# Shaping a minibinder for ExbD

The target is the biopolymer transporter ExbD from Xanthomonadales, possibly just one domain of the protein.

Target sequence: MLLAACGSKAVVVPNVAQAPNIPATFDVTLLADKDNQFDFDGAPLTPEDLRGAFRYRIEEHLPMSTVLLKRGEKQKIKKEHMSTLARIALEMKFKAFVLENDGAISQLVTELPAAD

The site combines a helix spanning E48 to E60 with neighbouring strands and loops, including D33 to L45.

The binder is a 67-residue minibinder with two helices, and at the outset it cannot be placed reliably on the target.

Starting binder: DDLDFLDDRLEYIRQFLRDFRRNERRARESSREERRRRRRRLRFMLRMLDYVLRRRRELRAAARAAA

In silico complex, binder last:
């Protein structure tokens, strides 16, 4: 039950010591949008919409290995955005990154709950 | 299974379209930017509908051939 509602947490892992791990380009770029939505190519998508779009890209063999999340013009990146994207990244096997306010890029990972 | 997933996606898209049509009058009162974003979301969902319907037909045809 906890896994369904609050079991996963996004952890921002600062990548300042691992600069070669940050790709020069990203396959998909998303902007944070209101109401836990993501702007993809100008379309505000819910988390479920994103899953569909990403499933489509994967089945069509389009590049889907790296995704960058940036703030929107009117929406800062919230913890819920990061949690949502990190869970989808784990589910669909891509790497998710966040552009920080200072211009640095950090990788999002899903921290698994303690086993015991 | 894949058919169950596609059926769920189809139902989700159908509910989106119903809600989209229901909110059209309120959308006319929104800004030009919001109306453009609304249209882009519709276009995206219609592309996904086409994909879901095509993939569903393929899987159903494969299932009939196996029976």
């Amino acid at each position: 039950m906890l896994l369904a509602a609050c079991g996963s947490k996004a952890v921002v892992v600062p990548n300042v010591a691992q600069a070669p791990n940050i790709p020069a380009t990203f396959d998909v770029t998303l902007l944070a949008d209101k109401d836990n939505q993501f702007d993809f190519d100008g379309a505000p998508l819910t988390p479920e919409d994103l899953r569909g779009a990403f499933r489509y890209r994967i089945e069509e063999h389009l590049p889907m290995s790296t995704v960058l999340l940036k703030r929107g013009e009117k929406q800062k990146i919230k913890k819920e955005h990061m949690s949502t994207l990190a869970r989808i990244a784990l589910e669909m096997k891509f790497k998710a990154f966040v552009l920080e306010n200072d211009g640095a890029i950090s990788q999002l990972v899903t921290e698994l709950p303690a086993a015991d | 299974d894949d058919l169950d997933f596609l059926d769920d996606r189809l139902e989700y898209i159908r509910q989106f379209l119903r809600d989209f049509r229901r909110n059209e009058r309120r959308a006319r009162e929104s800004s030009r930017e919001e109306r453009r974003r609304r249209r882009r979301r519709l276009r995206f969902m219609l592309r996904m509908l086409d994909y879901v319907l095509r993939r569903r037909r393929e899987l159903r045809a494969a299932a009939r051939a196996a029976a």

Every structure and outcome here is computed from models of the complex, not measured. Each step alters the running best, initially this starting design, and is compared with it. Replacements are always in the binder.

## Step 1: Y to F at positions 12 and 51

Each tyrosine, with no established partner, loses its hydroxyl. This would impair recognition of the target: true or false? True, predicted recognition falls. The binder's position remains uncertain, so contacts offer no explanation.

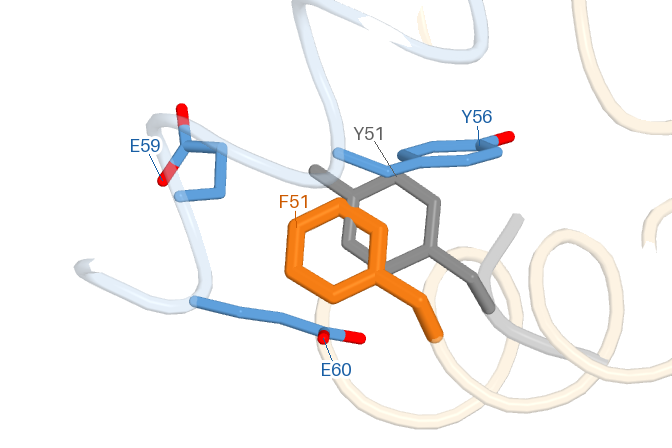
Y to F at position 51 near target Y56, E59 and E60, with the old side chain gray, the new one orange and target residues blue. Here and below, any dashes link polar atoms that lie close in one sampled model; the text goes by what most predictions agree on, which may be fewer bonds.

## Step 2: R to Y at position 41, Y to D at position 51

Neither second-helix residue has known contacts. Which way does predicted binding move? Downward. The binder still finds no dependable placement, and the effects of the two replacements cannot be separated.

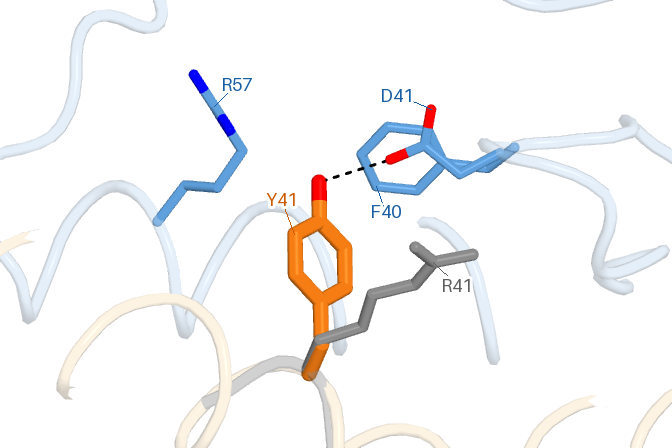
R to Y at position 41, superimposed, with target F40, D41 and R57.

## Step 3: Y to K at position 12, R to M at position 41

The first helix gains a positive charge and the second loses one, at positions without defined partners. Is that worth it? Probably not, as binding is predicted to fall. No trustworthy interface emerges to show why.

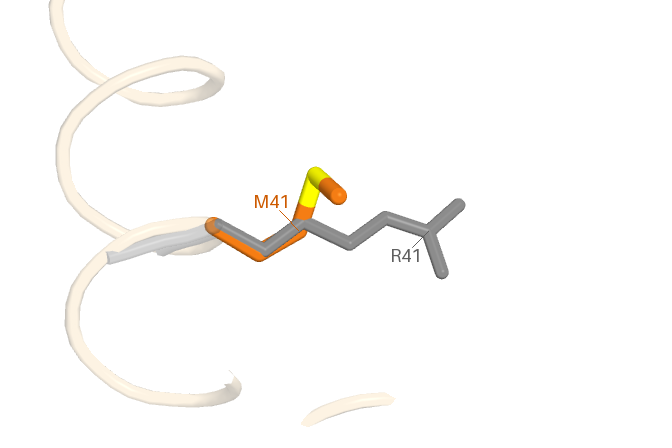
R to M at position 41, superimposed, with no target residue near enough to draw.

## Step 4: R to E at position 9, R to G at position 40

Neither arginine has an assigned contact. Does replacing them improve recognition? No, modelled recognition worsens, and the placement stays unresolved. Glycine tends to loosen helices, which may contribute.

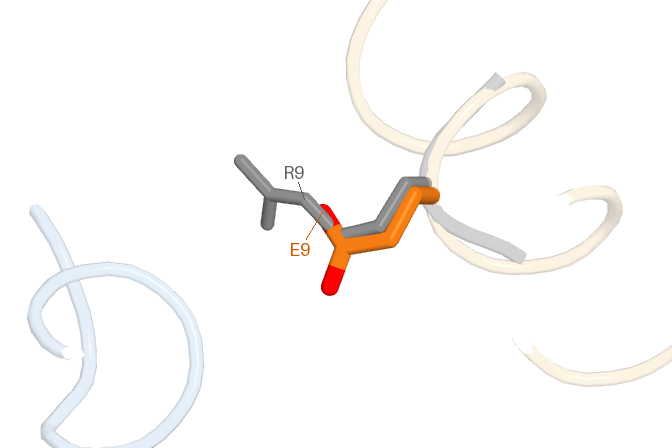
R to E at position 9, superimposed, with no target residue near enough to draw.

## Step 5: R to Q at position 9, Y to D at position 51

The binder's R9 and Y51 have no settled partners. Is it true that this pair would impair recognition? Not true: predicted recognition improves greatly, and this becomes the running best.

The binder now has a defined position. Its Q9 hydrogen-bonds to the backbone of target G52, and its D51 rests against target Y56. A neutral amide may suit the backbone that glycine leaves exposed, while avoiding repulsion from nearby target R55. D51 also appeared in step 2 without a gain, but neither replacement is tested alone.

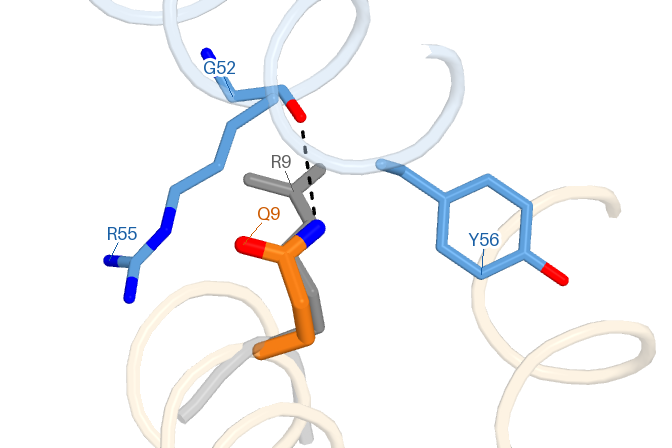
R to Q at position 9, superimposed, with target G52, R55 and Y56.

## Step 6: R to Y at position 41, L to A at position 59

Binder R41 forms a salt bridge with target D49, while binder L59 has no regular partner. Where does predicted binding go? Sharply downward, and the defined placement is lost. The missing salt bridge could matter, as could any support the leucine gives the binder's fold.

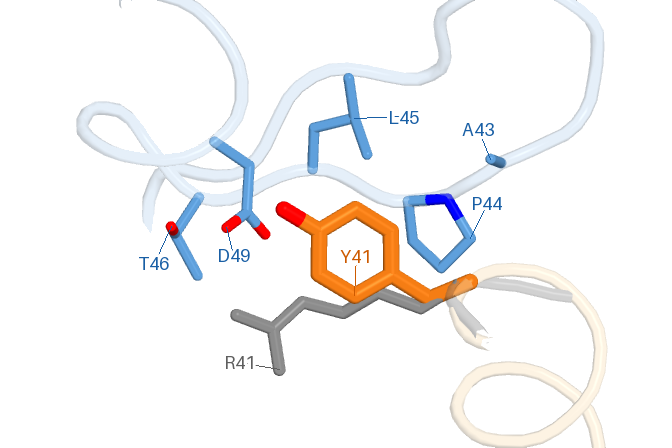
R to Y at position 41, superimposed, with target P44, L45 and D49.

## Step 7: F to Q at position 5

Binder F5 lies against target R55, Y56 and E59. Is glutamine worth having here? Probably not, since weaker binding is predicted. Q5 keeps only the E59 contact, and binder Q9 loses its hydrogen bond to target G52. A broad ring probably covers this stretch of helix better than a flexible polar chain.

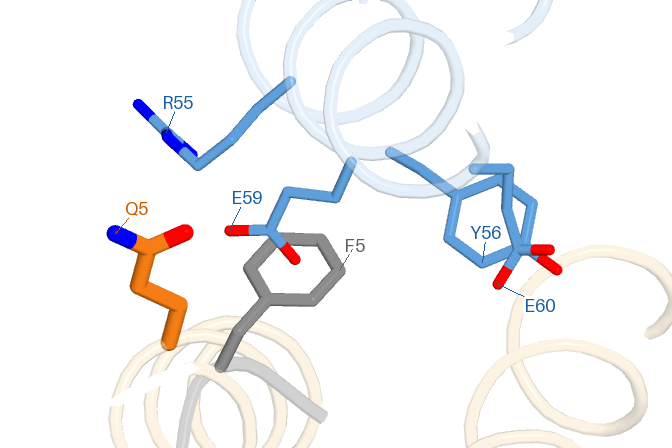
F to Q at position 5, with target R55, Y56, E59 and E60.

## Step 8: R to Y at position 37, F to W at position 44

Binder R37 pairs with target D33, hydrogen-bonds to Q37, and touches P44 and the like-charged K34. Binder F44 nestles among target F40, A43, L45 and A53. Do these replacements improve recognition? No, predicted recognition is far worse, with no reliable placement. Tyrosine cannot keep the salt bridge, and tryptophan may overfill the hydrophobic patch. Either could be responsible.

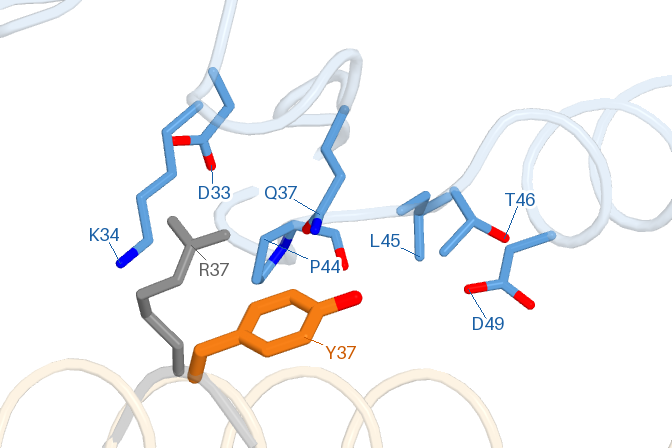
R to Y at position 37, superimposed, with target D33, K34, Q37 and P44.

## Step 9: R to G at position 47, V to T at position 52

Binder R47 grazes target D41, and binder V52 leans on target Y56. Would recognition suffer? Yes, it is predicted to decline. G47 has no lasting contact, and T52 only brushes Y56. Threonine resembles valine in shape, but its hydroxyl may suit the ring less well, and glycine may also weaken the helix.

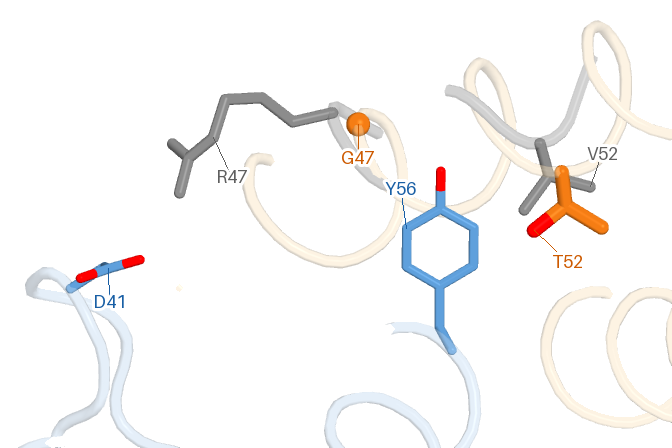
V to T at position 52 and R to G at position 47, with target D41 and Y56.

## Step 10: Y to L at position 12, R to H at position 37

Binder Y12 hydrogen-bonds to target D49, and binder R37 bridges to target D33. In which direction does modelled binding move? Steeply down, leaving the binder's position uncertain. Leucine has no side-chain hydrogen-bond donor, and histidine is shorter than arginine and mostly neutral, so both links are plausibly lost.

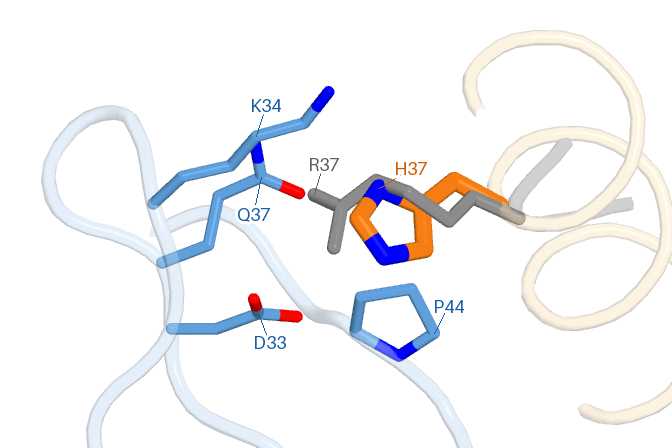
R to H at position 37, with target D33, K34, Q37 and P44.

## Step 11: D to P at position 51, V to N at position 52

Both binder residues sit against target Y56. Is this exchange worthwhile? Probably not: a large fall in binding is predicted, and the placement becomes unreliable. Proline interrupts a helix's backbone hydrogen bonds and asparagine removes a nonpolar surface, so this segment may no longer fit the ring.

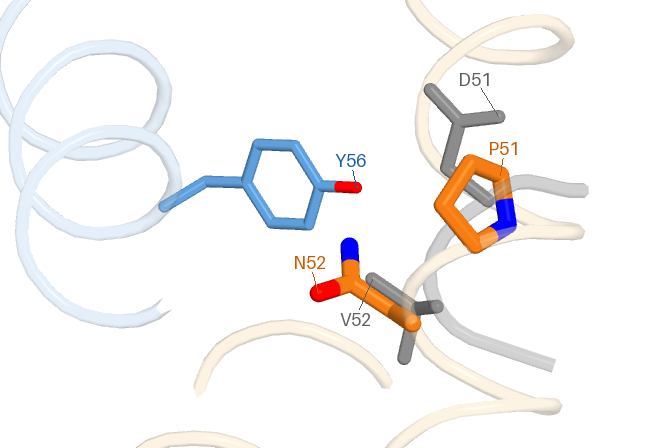
D to P at position 51 and V to N at position 52, with target Y56.

## Step 12: R to K at position 41

Binder R41 is paired with target D49. Does lysine improve recognition? No, predicted recognition is about the same, and the running best stands. K41 keeps the salt bridge and touches target P44, while binder R40 reaches target G42. Either positive side chain seems to serve in this setting.

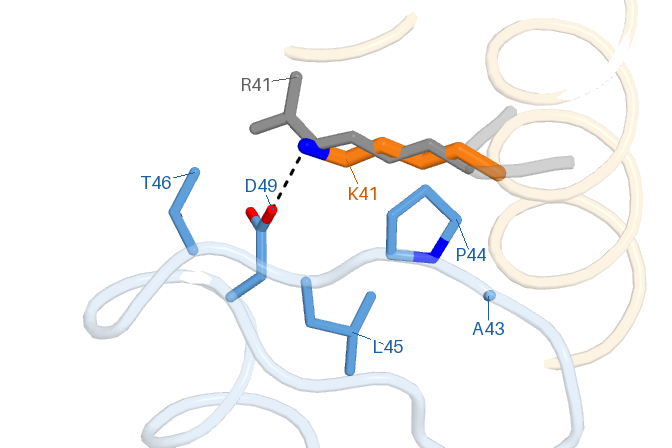
R to K at position 41, with target P44, L45 and D49.

## Step 13: F to N at position 44, D to E at position 51

Binder F44 covers the hydrophobic patch around target F40 and L45, and binder D51 touches target Y56. Recognition would be impaired: true? True, and severely in the prediction, which no longer places the binder dependably. Small, polar asparagine is probably a poor match for that patch, although the longer acid at 51 may contribute.

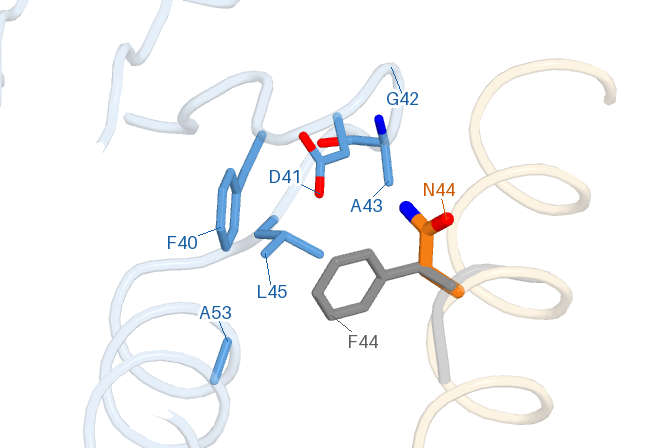
F to N at position 44, superimposed, with target F40, A43, L45 and A53.

## Step 14: R to Y at position 41, M to R at position 48

Binder R41 bridges to target D49, and binder M48 skims target G52, A53 and Y56. Which way does predicted binding shift? Far downward, with no settled placement. Besides removing the salt bridge, the pair puts a charge against a largely nonpolar surface, where burying it would probably be costly.

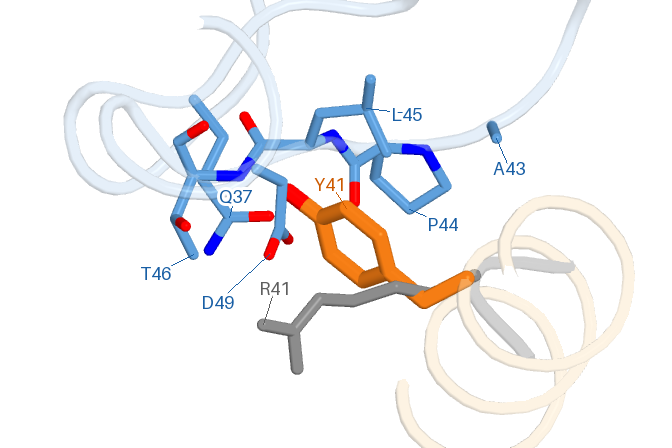
R to Y at position 41, superimposed, with target Q37, P44, L45 and D49.

## Step 15: R to Y at position 41, F to Y at position 44

Binder R41 holds target D49, beside binder F44 on the hydrophobic patch. Are two tyrosines worth it? Probably not, for predicted binding drops sharply and the placement is again uncertain. The hydroxyl at 44 may be buried without a partner, but its effect is entangled with the change at 41.

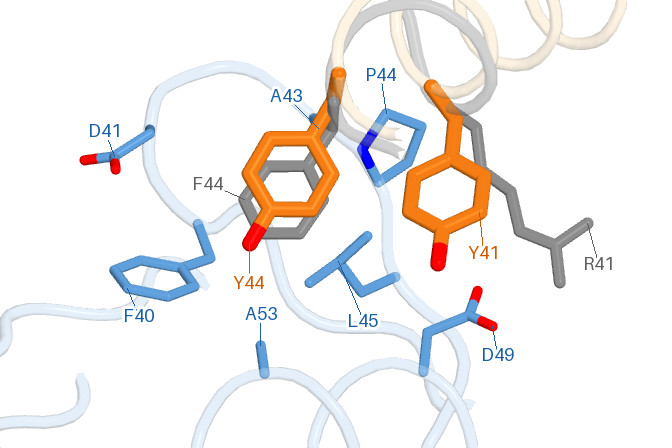
F to Y at position 44 and R to Y at position 41, superimposed, with target F40, L45, D49 and A53.

## Step 16: F to Q at position 5, F to Y at position 16

Binder F5 covers target R55, Y56 and E59, while binder F16 just reaches target D49. Does this pair improve recognition? No, modelled recognition is much worse.

Y16 hydrogen-bonds to target D49, but Q5 only grazes target E59 and H61. Binder Y12 loses its bond to D49, and binder Q9 switches from target G52 to E59. The fall exceeds that for Q5 alone, so Y16 may compete with Y12 and shift the helix. A new hydrogen bond need not be a net gain.

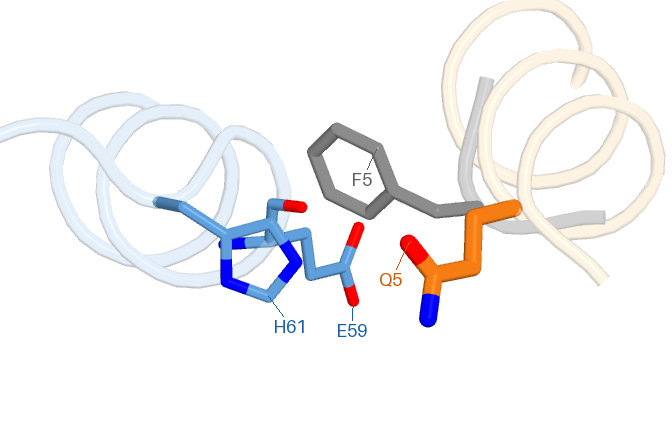
F to Q at position 5, superimposed, with target E59 and H61.

## Step 17: F to K at position 16, M to W at position 48

Binder F16 lightly touches target D49, and binder M48 lightly touches target G52, A53 and Y56. Is it true that recognition would suffer? Not true: a large improvement is predicted, giving a new running best.

K16 forms salt bridges with target E48 and D49, and W48 settles against target G52, A53 and Y56. Binder R47 and F44 engage target D41, and binder R41 bonds to the backbone of target P44, though binder Q9 loses its bond to G52. Lysine complements the acids, and tiny glycine and alanine probably leave room for a large ring. The credit cannot be divided between them.

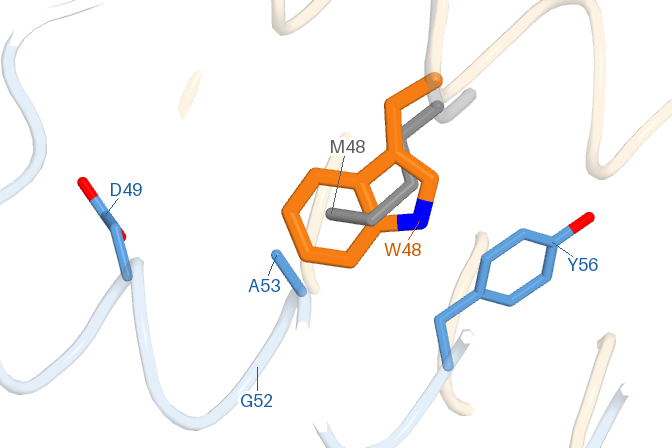
M to W at position 48, with target D49, G52, A53 and Y56.

## Step 18: R to Y at position 41

Binder R41 now hydrogen-bonds to target Q37 and the backbone of P44. Where does predicted binding move? Upward, and this becomes the running best.

Y41 lies across target P44, L45 and D49 and hydrogen-bonds to D49. Binder Q9 regains its bond to target G52, and binder Y12 reaches the D49 backbone, while binder M45 loses touch with D49. With K16 supplying the salt bridge, position 41 may be free to use a ring. Earlier variants with Y41 lacked K16 and all carried a second replacement, so their losses cannot be pinned on tyrosine.

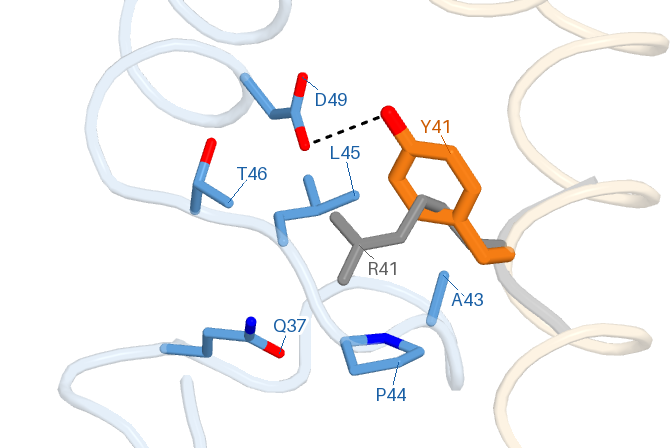
R to Y at position 41, with target Q37, P44, L45 and D49.

## Step 19: R to E at position 22

Binder R22 has no consistent partner on the target. Is reversing its charge worth it? Not for binding, where little change is expected. E22 likewise stays clear of the target, which probably explains the indifference, and the running best keeps arginine.

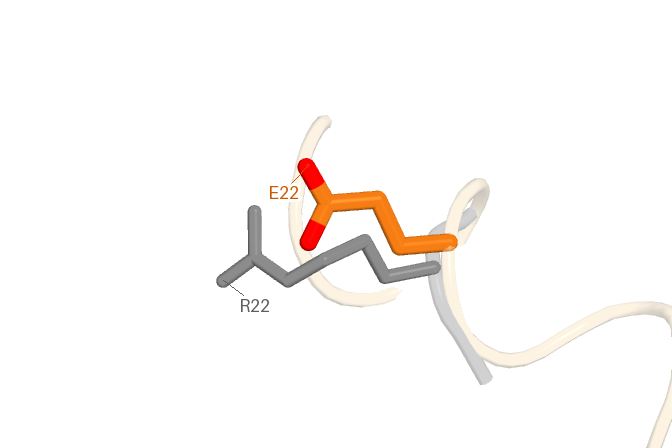
R to E at position 22, with no target residue near enough to draw.

## What this target wants from a binder

The overall best is the design from step 18, carrying Q9, K16, Y41, W48 and D51. Its modelled interface is confident, and its predicted binding is far better than the start's.

Final binder: DDLDFLDDQLEYIRQKLRDFRRNERRARESSREERRRRRRYLRFMLRWLDDVLRRRRELRAAARAAA

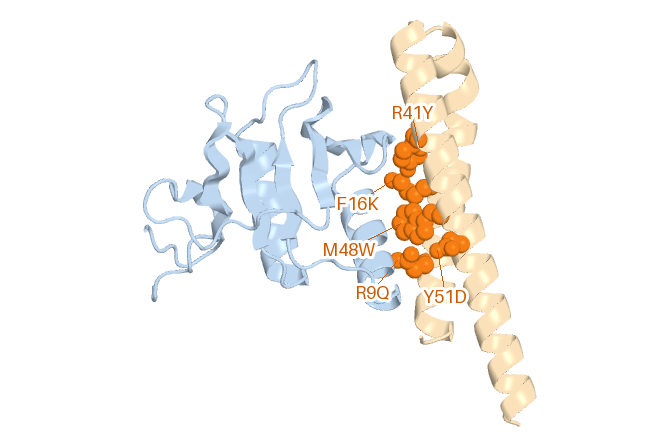
The final complex, with the target pale blue, the binder pale orange and side chains that differ from the start as orange spheres.

The predictions favor an aromatic centre: binder F44 on target F40, A43, L45 and A53, binder W48 over target G52, A53 and Y56, and binder F5 along target R55, Y56 and E59. Binder Q9, D51 and V52 also surround target Y56, with the Q9 amide bonding to the G52 backbone.

Around target D49, they favor a positive charge with hydrogen-bond donors, supplied by binder K16, Y12 and Y41. At the edge, long basic side chains fit, with binder R37 and R40 pairing with target D33 and D39. Binder E33, E34 and R55 add untested salt bridges to target K74, K34 and E60, respectively.

The predictions disfavor giving up the ring at binder position 5. With less certainty, because these replacements came in pairs, they also disfavor losing Y12 or R37, altering F44, placing a charge at 48 or a polar residue at 52, introducing glycine or proline into the helices, and leaving target D49 without a positive partner.